Our target is the endolytic peptidoglycan transglycosylase RlpA, from bacteria.

Target sequence, possibly one domain of the protein: MPFARFAALAVLAVALSGCASRGGPPGEGWGTEAPSDSGPAAHEAREIGRGLASWYGEPHHGRRTANGEVFDMNTLTAAHKTLPFGTRVRVENPATGQAVVVRINDRGPFRPGRVIDLSRAAAERIGLVQAGVAPVVLYAAD

Starting binder, the first template: EDEDIEEFIAEPPETREEAYRFLRALMSRAEKQSPEDAEELREIARRLRRAISDSELREAASMLRRFAYDVLGFGEEEAQ

In silico complex, binder last:
């Protein structure tokens, strides 16, 4: 529904001066961009996925991840099938109400239904270690 | 086939030829397990085919190794 608040009023004095460079009426771009409408600034980042999360630790600790880093299970990192390396993801565990931000540095998991594989440290932050596998919601983070 | 998988879990493939040998061994096992497992592996195979740089090849090879762990259970002492 295009709210054409295209106040046509501005166009006239400029219609002709439409200038080779100036096309139709300028939108109300300045000052009316929807930043105020999308303004819950908190952590309400766009949801980018949901599914089962698991975690990984000692069998992988000290080995190189898919991006070439040495995996350190004590840092806040995760594996994801497709997100660019370096992407920050907020992982929320609805069962505990806790969340953690991780940096993607690896690829996987490849088990059906699993969308992210957390370092041990990240899993501890959201109470996932005991469960082993639990549903989570992923949000883009800064 | 399993011997190739064990080899490349221990020492990641360094060439396209080795990566394709690893993929072939994994595919043989995945097809015996389920069509869904084989389809997951085909996605990795598409990435391997598109890989041009060393880093793209390393990424695809790492995905093959993770598939061996996650789906086929290689290298896990206490699989869930």
């Amino acid at each position: 529904m295009p709210f054409a608040r295209f106040a046509a009023l501005a166009v006239l004095a400029v219609a002709l001066s439409g200038c080779a460079s100036r096309g139709g009426p300028p939108g109300e771009g300045w000052g009316t961009e929807a930043p105020s409408d999308s303004g819950p600034a908190a952590h309400e980042a766009r949801e980018i996925g949901r599914g089962l999360a698991s975690w990984y630790g000692e069998p992988h600790h000290g080995r190189r991840t898919a991006n070439g880093e040495v995996f350190d299970m004590n840092t806040l990192t995760a594996a994801h099938k497709t997100l660019p390396f370096g992407t920050r993801v907020r992982v929320e565990n609805p069962a505990t109400g806790q969340a953690v931000v991780v940096r993607i540095n690896d690829r996987g998991p490849f088990r059906p239904g699993r969308v992210i594989d957390l370092s041990r440290a990240a899993a501890e932050r959201i109470g996932l270690v005991q469960a082993g596998v639990a549903p989570v919601v992923l949000y883009a983070a800064d | 086939e399993d011997e190739d998988i064990e080899e490349f879990i221990a020492e990641p493939p360094e060439t396209r030829e080795e990566a394709y040998r690893f993929l072939r061994a994994l595919m043989s096992r995945a097809e015996k397990q389920s069509p869904e497992d084989a389809e997951e592996l085909r996605e990795i195979a598409r990435r391997l085919r598109r890989a041009i740089s060393d880093s793209e090849l390393r990424e695809a090879a790492s995905m093959l190794r993770r598939f061996a762990y996650d789906v086929l259970g290689f290298g896990e002492e206490e699989a869930q």

Every structure and every binding outcome here was computed, not measured at the bench.

## Variant 1: Y69R/E76R

Computed for Y69R/E76R: much weaker binding to the target than the template, which stays the starting design. In the template, binder Tyr69, on helix 4, rests against target His60, while binder Glu76, in the loop after that helix, has no lasting partner. The model gives no reliable placement for either arginine. Perhaps trading an aromatic ring for a positive charge costs the contact with His60, but the two substitutions were only tested together.

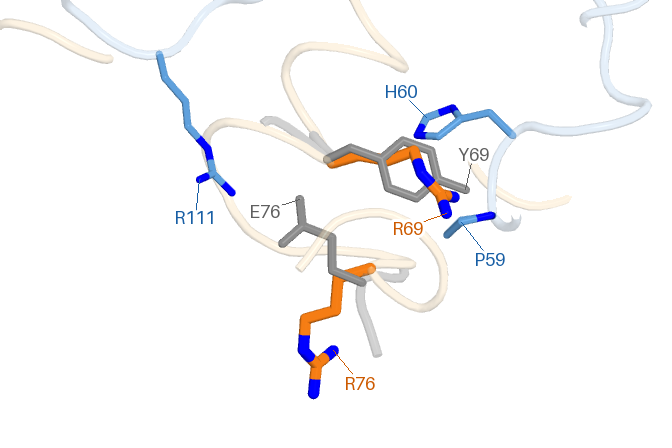
Y69R/E76R laid onto the template's pose, with old side chains in gray, new ones in orange and target residues Pro59, His60 and Arg111 in blue. Each close-up shows one of several predicted models, with close polar atoms joined by dashes; only those that persist from model to model count as bonds in the text.

## Variant 2: S62D

S62D likely makes the binder looser than the template, so serine stays. Binder Ser62 sits on helix 4, its small side chain against target Ala66. With aspartate there, the model no longer settles on a pose we can trust, so its new contacts can't be read. A plausible reason is that a charged group is a poor neighbour for alanine's small, apolar side chain.

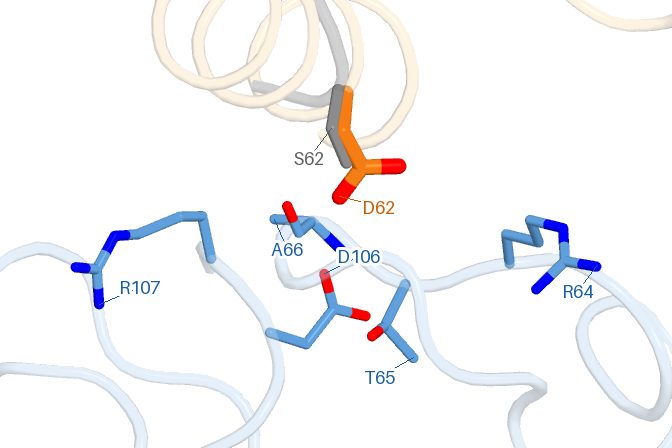
S62D near target residues Arg64, Thr65, Ala66, Asp106 and Arg107.

## Variant 3: E40I/I44L/E59L

Predicted affinity for the target after E40I/I44L/E59L: greatly reduced. The template is unchanged. In it, binder Glu40 on helix 3 forms a salt bridge with target Lys81, and Ile44, one turn along, lies against target Phe110. On helix 4, Glu59 pairs with target Arg107 and also touches Phe85. The variant's own contacts are too uncertain to describe. Two acids facing basic residues disappear at once, which may be the main cost, though nothing here separates the three substitutions.

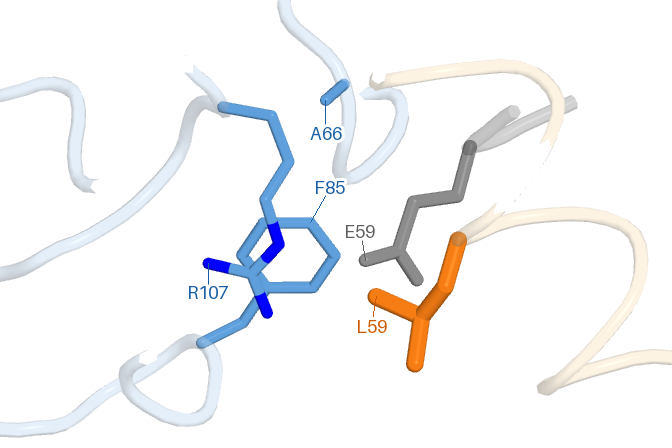
The E59L substitution beside target residues Ala66, Phe85 and Arg107.

## Variant 4: A10M

The predicted interface score for A10M is likely equal to that of the template, and alanine is kept. Binder residue 10, on helix 1, has only marginal contact with target Arg63. In the variant, the backbone of Met10 hydrogen-bonds to Arg63, but the longer side chain picks up no listed contact of its own. That may be why the extra bulk buys nothing.

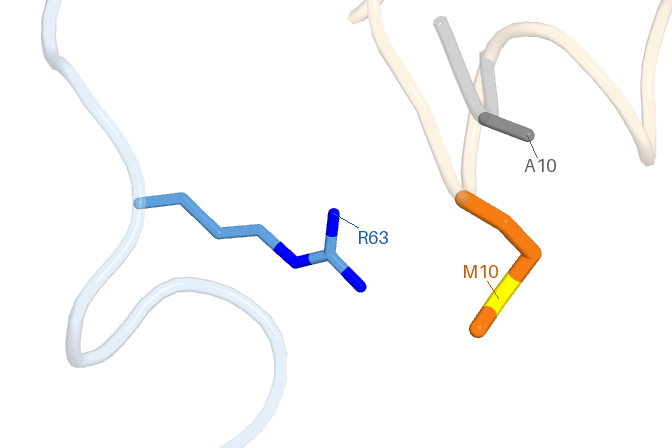
A10M next to target residue Arg63.

## Variant 5: P12L/R66K

P12L/R66K is expected to strengthen the complex with the target, and it becomes the new template. Binder residue 12, in a loop, has no steady contact before or after. On helix 4, Arg66 makes salt bridges with target Asp106 and Asp117 and lies against Phe110. Lys66 keeps the Asp117 bridge and the Phe110 contact, gives up Asp106, and adds packing on Tyr56 and Gly108. Nearby, the side chain of binder Arg65 now hydrogen-bonds to the backbone of target Arg64, and Tyr69 to Arg63. The contacts point towards lysine, whose slimmer end may fit more closely here, but the pair was not separated.

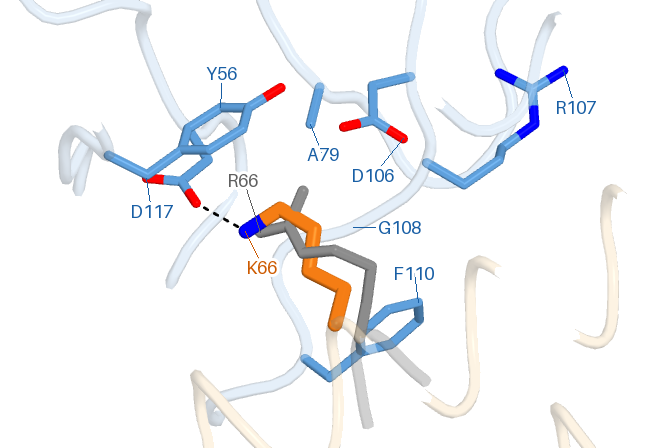
R66K among target residues Tyr56, Ala79, Asp106, Arg107, Gly108, Phe110 and Asp117.

## Variant 6: Y69D

Computed for Y69D: weaker binding to the target, so the template keeps its tyrosine. Binder Tyr69 covers target Pro59 and His60 and hydrogen-bonds to Arg63. Asp69 hydrogen-bonds to His60 but loses the packing and the bond to Arg63. Elsewhere, the backbone of binder Ile9 lets go of Arg63, and Lys66 no longer packs on Asp117. Aspartate is probably too small to replace the surface that tyrosine covers.

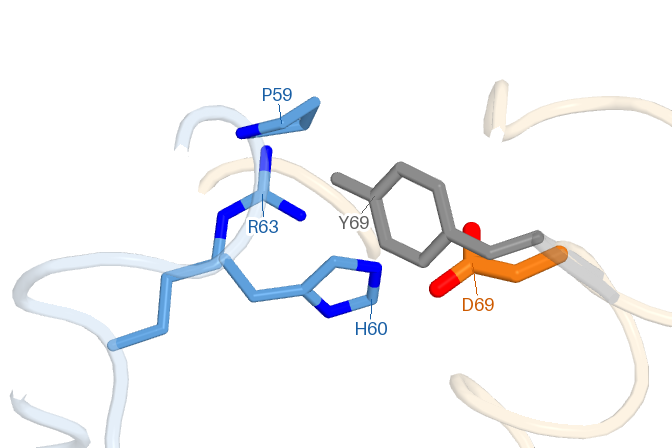
Y69D facing target residues Pro59, His60 and Arg63.

## Variant 7: R65D/K66L/D70W

R65D/K66L/D70W likely makes the binder far looser than the template, which is kept. All three positions are on helix 4. Binder Arg65 lies along target Arg63, despite the like charges, and its side chain hydrogen-bonds to the backbone of Arg64. Lys66 holds Asp117 by a salt bridge. Asp70 bonds to the backbone of Phe110 through its side chain and to Arg111 through its own backbone. No dependable pose emerges for the variant. Losing lysine's charge opposite Asp117 could contribute, but the trio can't be untangled.

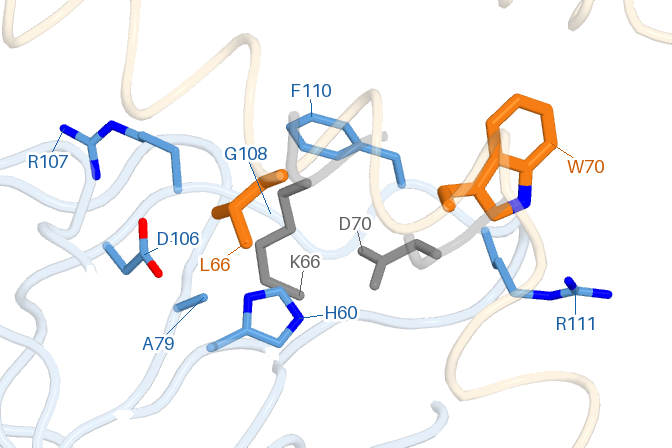
K66L and D70W laid onto the template's pose, with target residues His60, Ala79, Asp106, Arg107, Gly108, Phe110 and Arg111.

## Variant 8: E59W/R65Q/F67V

Predicted affinity for the target after E59W/R65Q/F67V: greatly reduced. The template stands. There, binder Glu59 pairs with target Arg107 and touches Phe85, Arg65 reaches Arg63 and the backbone of Arg64, and Phe67 packs on Phe110. What replaces these contacts is unclear, because the modelled pose is unreliable. Tryptophan is large but uncharged, so it can't restore the salt bridge to Arg107. That is one likely cost among three joint substitutions.

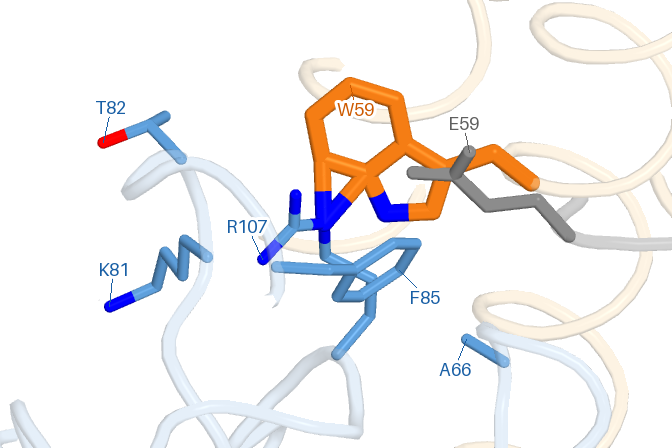
The E59W substitution near target residues Ala66, Lys81, Thr82, Phe85 and Arg107.

## Variant 9: R58H

The predicted interface score for R58H is likely far better than that of the template, and histidine is carried forward. Binder Arg58, near the start of helix 4, makes only slight contact with target Gly68. His58 packs on target Arg64 and Ala66, and its side chain hydrogen-bonds to the backbone of Thr65. With a single substitution, the gain belongs to this position. Histidine's compact ring, both aromatic and polar, seems well suited to doing the two jobs at once.

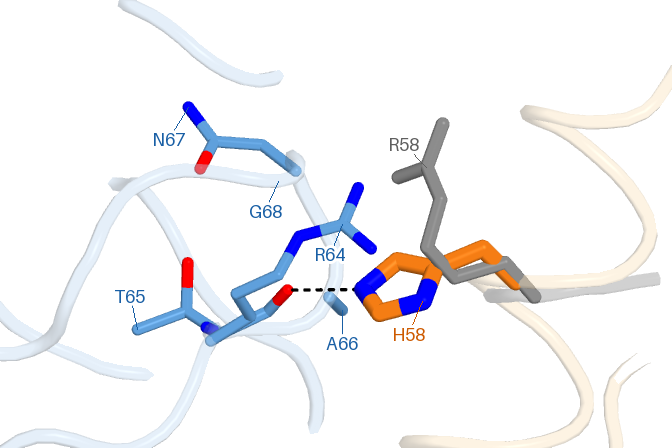
R58H with target residues Arg64, Thr65, Ala66, Asn67 and Gly68.

## Variant 10: E40D/S62T/R65A

E40D/S62T/R65A is expected to weaken the complex with the target severely, and the template remains. In it, binder Glu40 bridges to target Lys81 and touches Phe110, Ser62 sits against Ala66, and Arg65 contacts Arg63 and the backbone of Arg64. The variant has no pose firm enough to interpret. Alanine is too short to do what Arg65 does, which may matter, but the blame can't be divided.

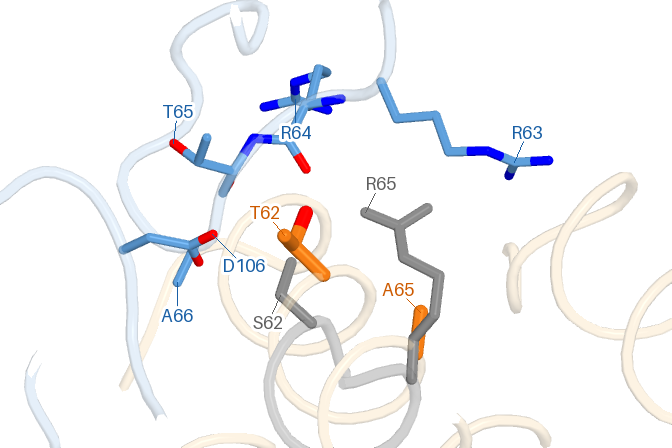
S62T and R65A laid onto the template's pose, with target residues Arg63, Arg64, Thr65, Ala66 and Asp106.

## Variant 11: S62M/Y69H/V71E

Computed for S62M/Y69H/V71E: much weaker binding to the target. The template is retained. Its Ser62 lies on target Ala66, its Tyr69 on Pro59 and His60, and its Val71, further along helix 4, on Phe110. The new side chains can't be placed with confidence. Glutamate puts a charge where valine had met an aromatic ring, a plausible penalty, though the other two substitutions may share it.

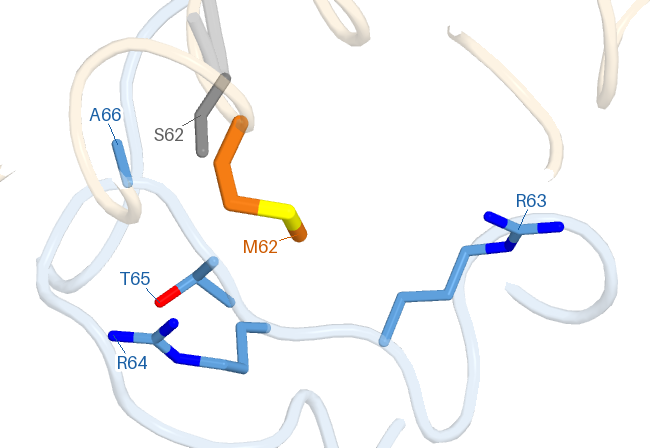
The S62M substitution laid onto the template's pose, with target residues Arg63, Arg64, Thr65 and Ala66.

## Variant 12: S62A/Y69M/G73F

S62A/Y69M/G73F likely makes the binder tighter than the template, and it takes over that role. Binder Ala62 keeps the contact with target Ala66. Met69 still covers Pro59 and His60 and now packs on Arg63 too. Residue 73, late in helix 4, has no steady contact either way. The whole pose shifts: the side chain of binder Asp70 swaps the backbone of Phe110 for His60, and Gln80 gains a hydrogen bond to the backbone of Gly132. Methionine's long, flexible side chain may suit the patch around His60, but the gain belongs to the set.

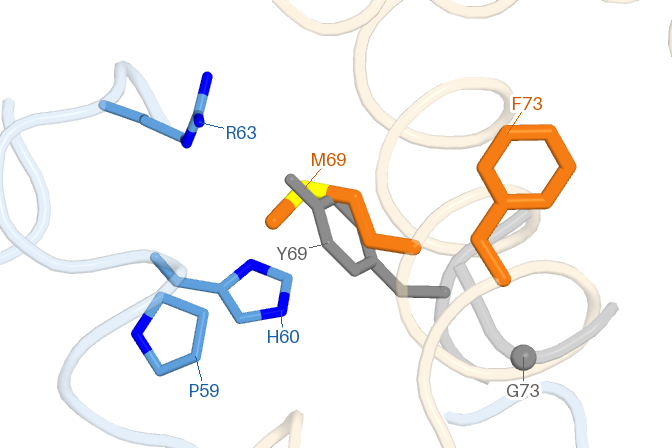
Y69M/G73F with target residues Pro59, His60 and Arg63.

## Variant 13: E78Q

Predicted affinity for the target after E78Q: unchanged. The template keeps its glutamate. Binder Glu78, in the loop after helix 4, just grazes target Pro59, and Gln78 has no steady contact. With so little touching at the start, removing the charge probably has little to disturb.

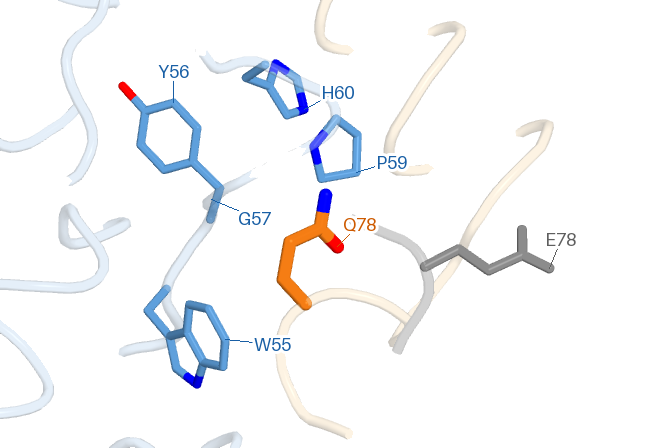
E78Q, with the old binder laid onto the new pose, near target residues Trp55, Tyr56, Gly57, Pro59 and His60.

## Variant 14: H58V/E59M/K66I

The predicted interface score for H58V/E59M/K66I is likely far worse than that of the template, which is unchanged. The template has binder His58 on target Arg64 and Ala66 and bonded to the backbone of Thr65, Glu59 paired with Arg107, and Lys66 paired with Asp117. The variant's pose is too doubtful to show what remains. All three newcomers are apolar, so none can rebuild those polar links, but their separate shares are unknown.

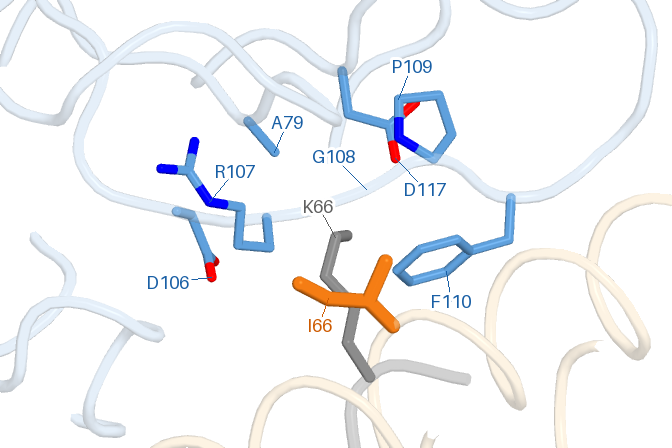
The K66I substitution among target residues Ala79, Asp106, Arg107, Gly108, Pro109, Phe110 and Asp117.

## Variant 15: K66L

K66L is expected to weaken the complex with the target severely, so lysine stays in the template. Binder Lys66 packs on target Tyr56 and Phe110 while forming a salt bridge with Asp117. The model offers no trustworthy picture of Leu66. Since this is the only substitution, the loss traces to position 66. Leucine can still offer an apolar surface but no positive charge, which suggests that the charge facing Asp117 is essential.

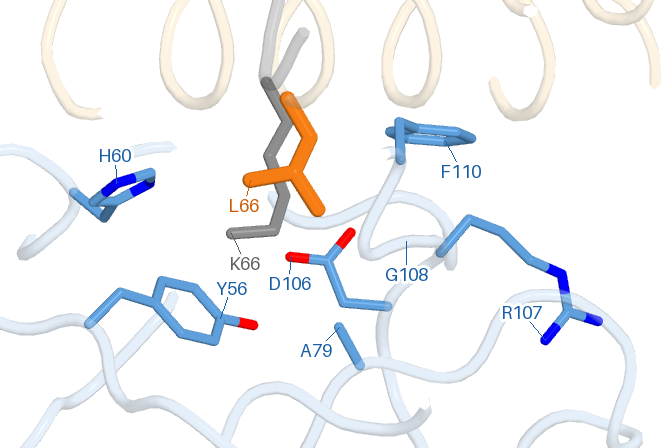
K66L near target residues Tyr56, His60, Ala79, Asp106, Arg107, Gly108 and Phe110.

## Variant 16: F67I/G75A/E78D

Computed for F67I/G75A/E78D: much weaker binding to the target, and the template is kept. Binder Ile67 still packs on target Phe110, as Phe67 did. The marginal contacts of Gly75 with Arg111 and of Glu78 with Pro59 vanish, as does the hydrogen bond from binder Gln80 to the backbone of Gly132. These changes don't fully explain so large a drop. Losing an aromatic ring at 67 may contribute.

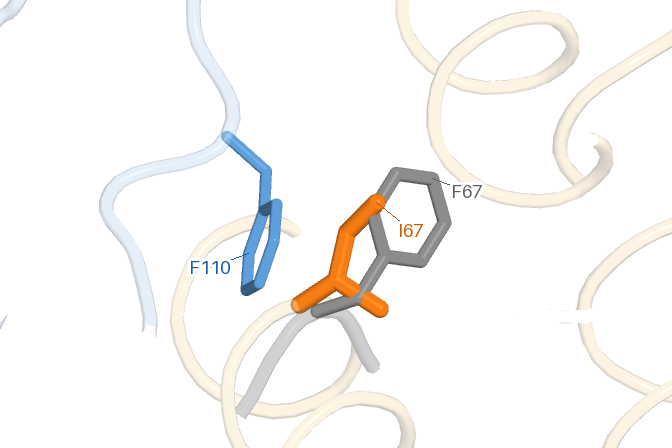
The F67I substitution against target residue Phe110.

## The final design

The best design overall is the template left standing: the starting binder with P12L/R66K, R58H and S62A/Y69M/G73F. It is predicted to bind far better than the start.

Final binder: EDEDIEEFIAELPETREEAYRFLRALMSRAEKQSPEDAEELREIARRLRRAISDSELHEAAAMLRKFAMDVLFFGEEEAQ

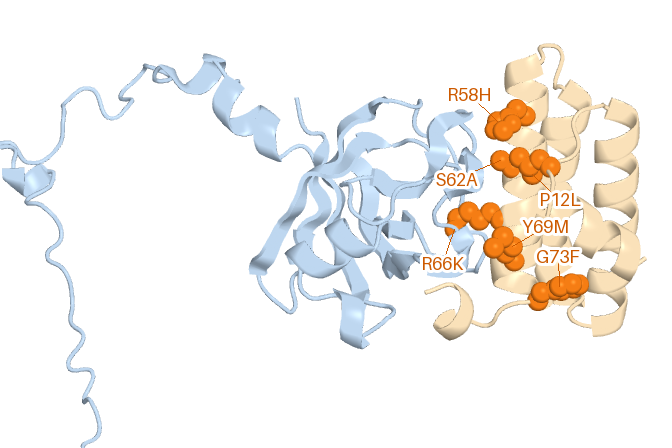
The whole final complex, target in pale blue and binder in pale orange, with the side chains that differ from the start as orange spheres.

## What this target wants from a binder

The predictions favor a binder whose helix 4 carries most of the interface, with support from helix 3. The clearest lessons come from single substitutions. Position 66 wants a positive charge facing target Asp117: lysine serves well, and leucine alone is very costly. Position 58 favors histidine over arginine, beside target Arg64, Thr65 and Ala66. Position 62, against Ala66, accepts serine or alanine, but not aspartate. Position 69 needs a side chain broad enough to cover Pro59 and His60. Tyrosine does this, as does methionine within a successful set, while aspartate falls short.

Other lessons are less certain, because the substitutions came in groups. Glutamate looks worth keeping at 40 and 59, facing Lys81 and Arg107, as does arginine at 65, phenylalanine at 67 and valine at 71, both of these last two against Phe110. Every group that altered one of these positions was predicted to do much worse.

Avoid removing charges that have a partner, or placing new charge against the apolar patches. Expect little from positions at the rim: A10M and E78Q, each tried alone, changed nothing noticeable.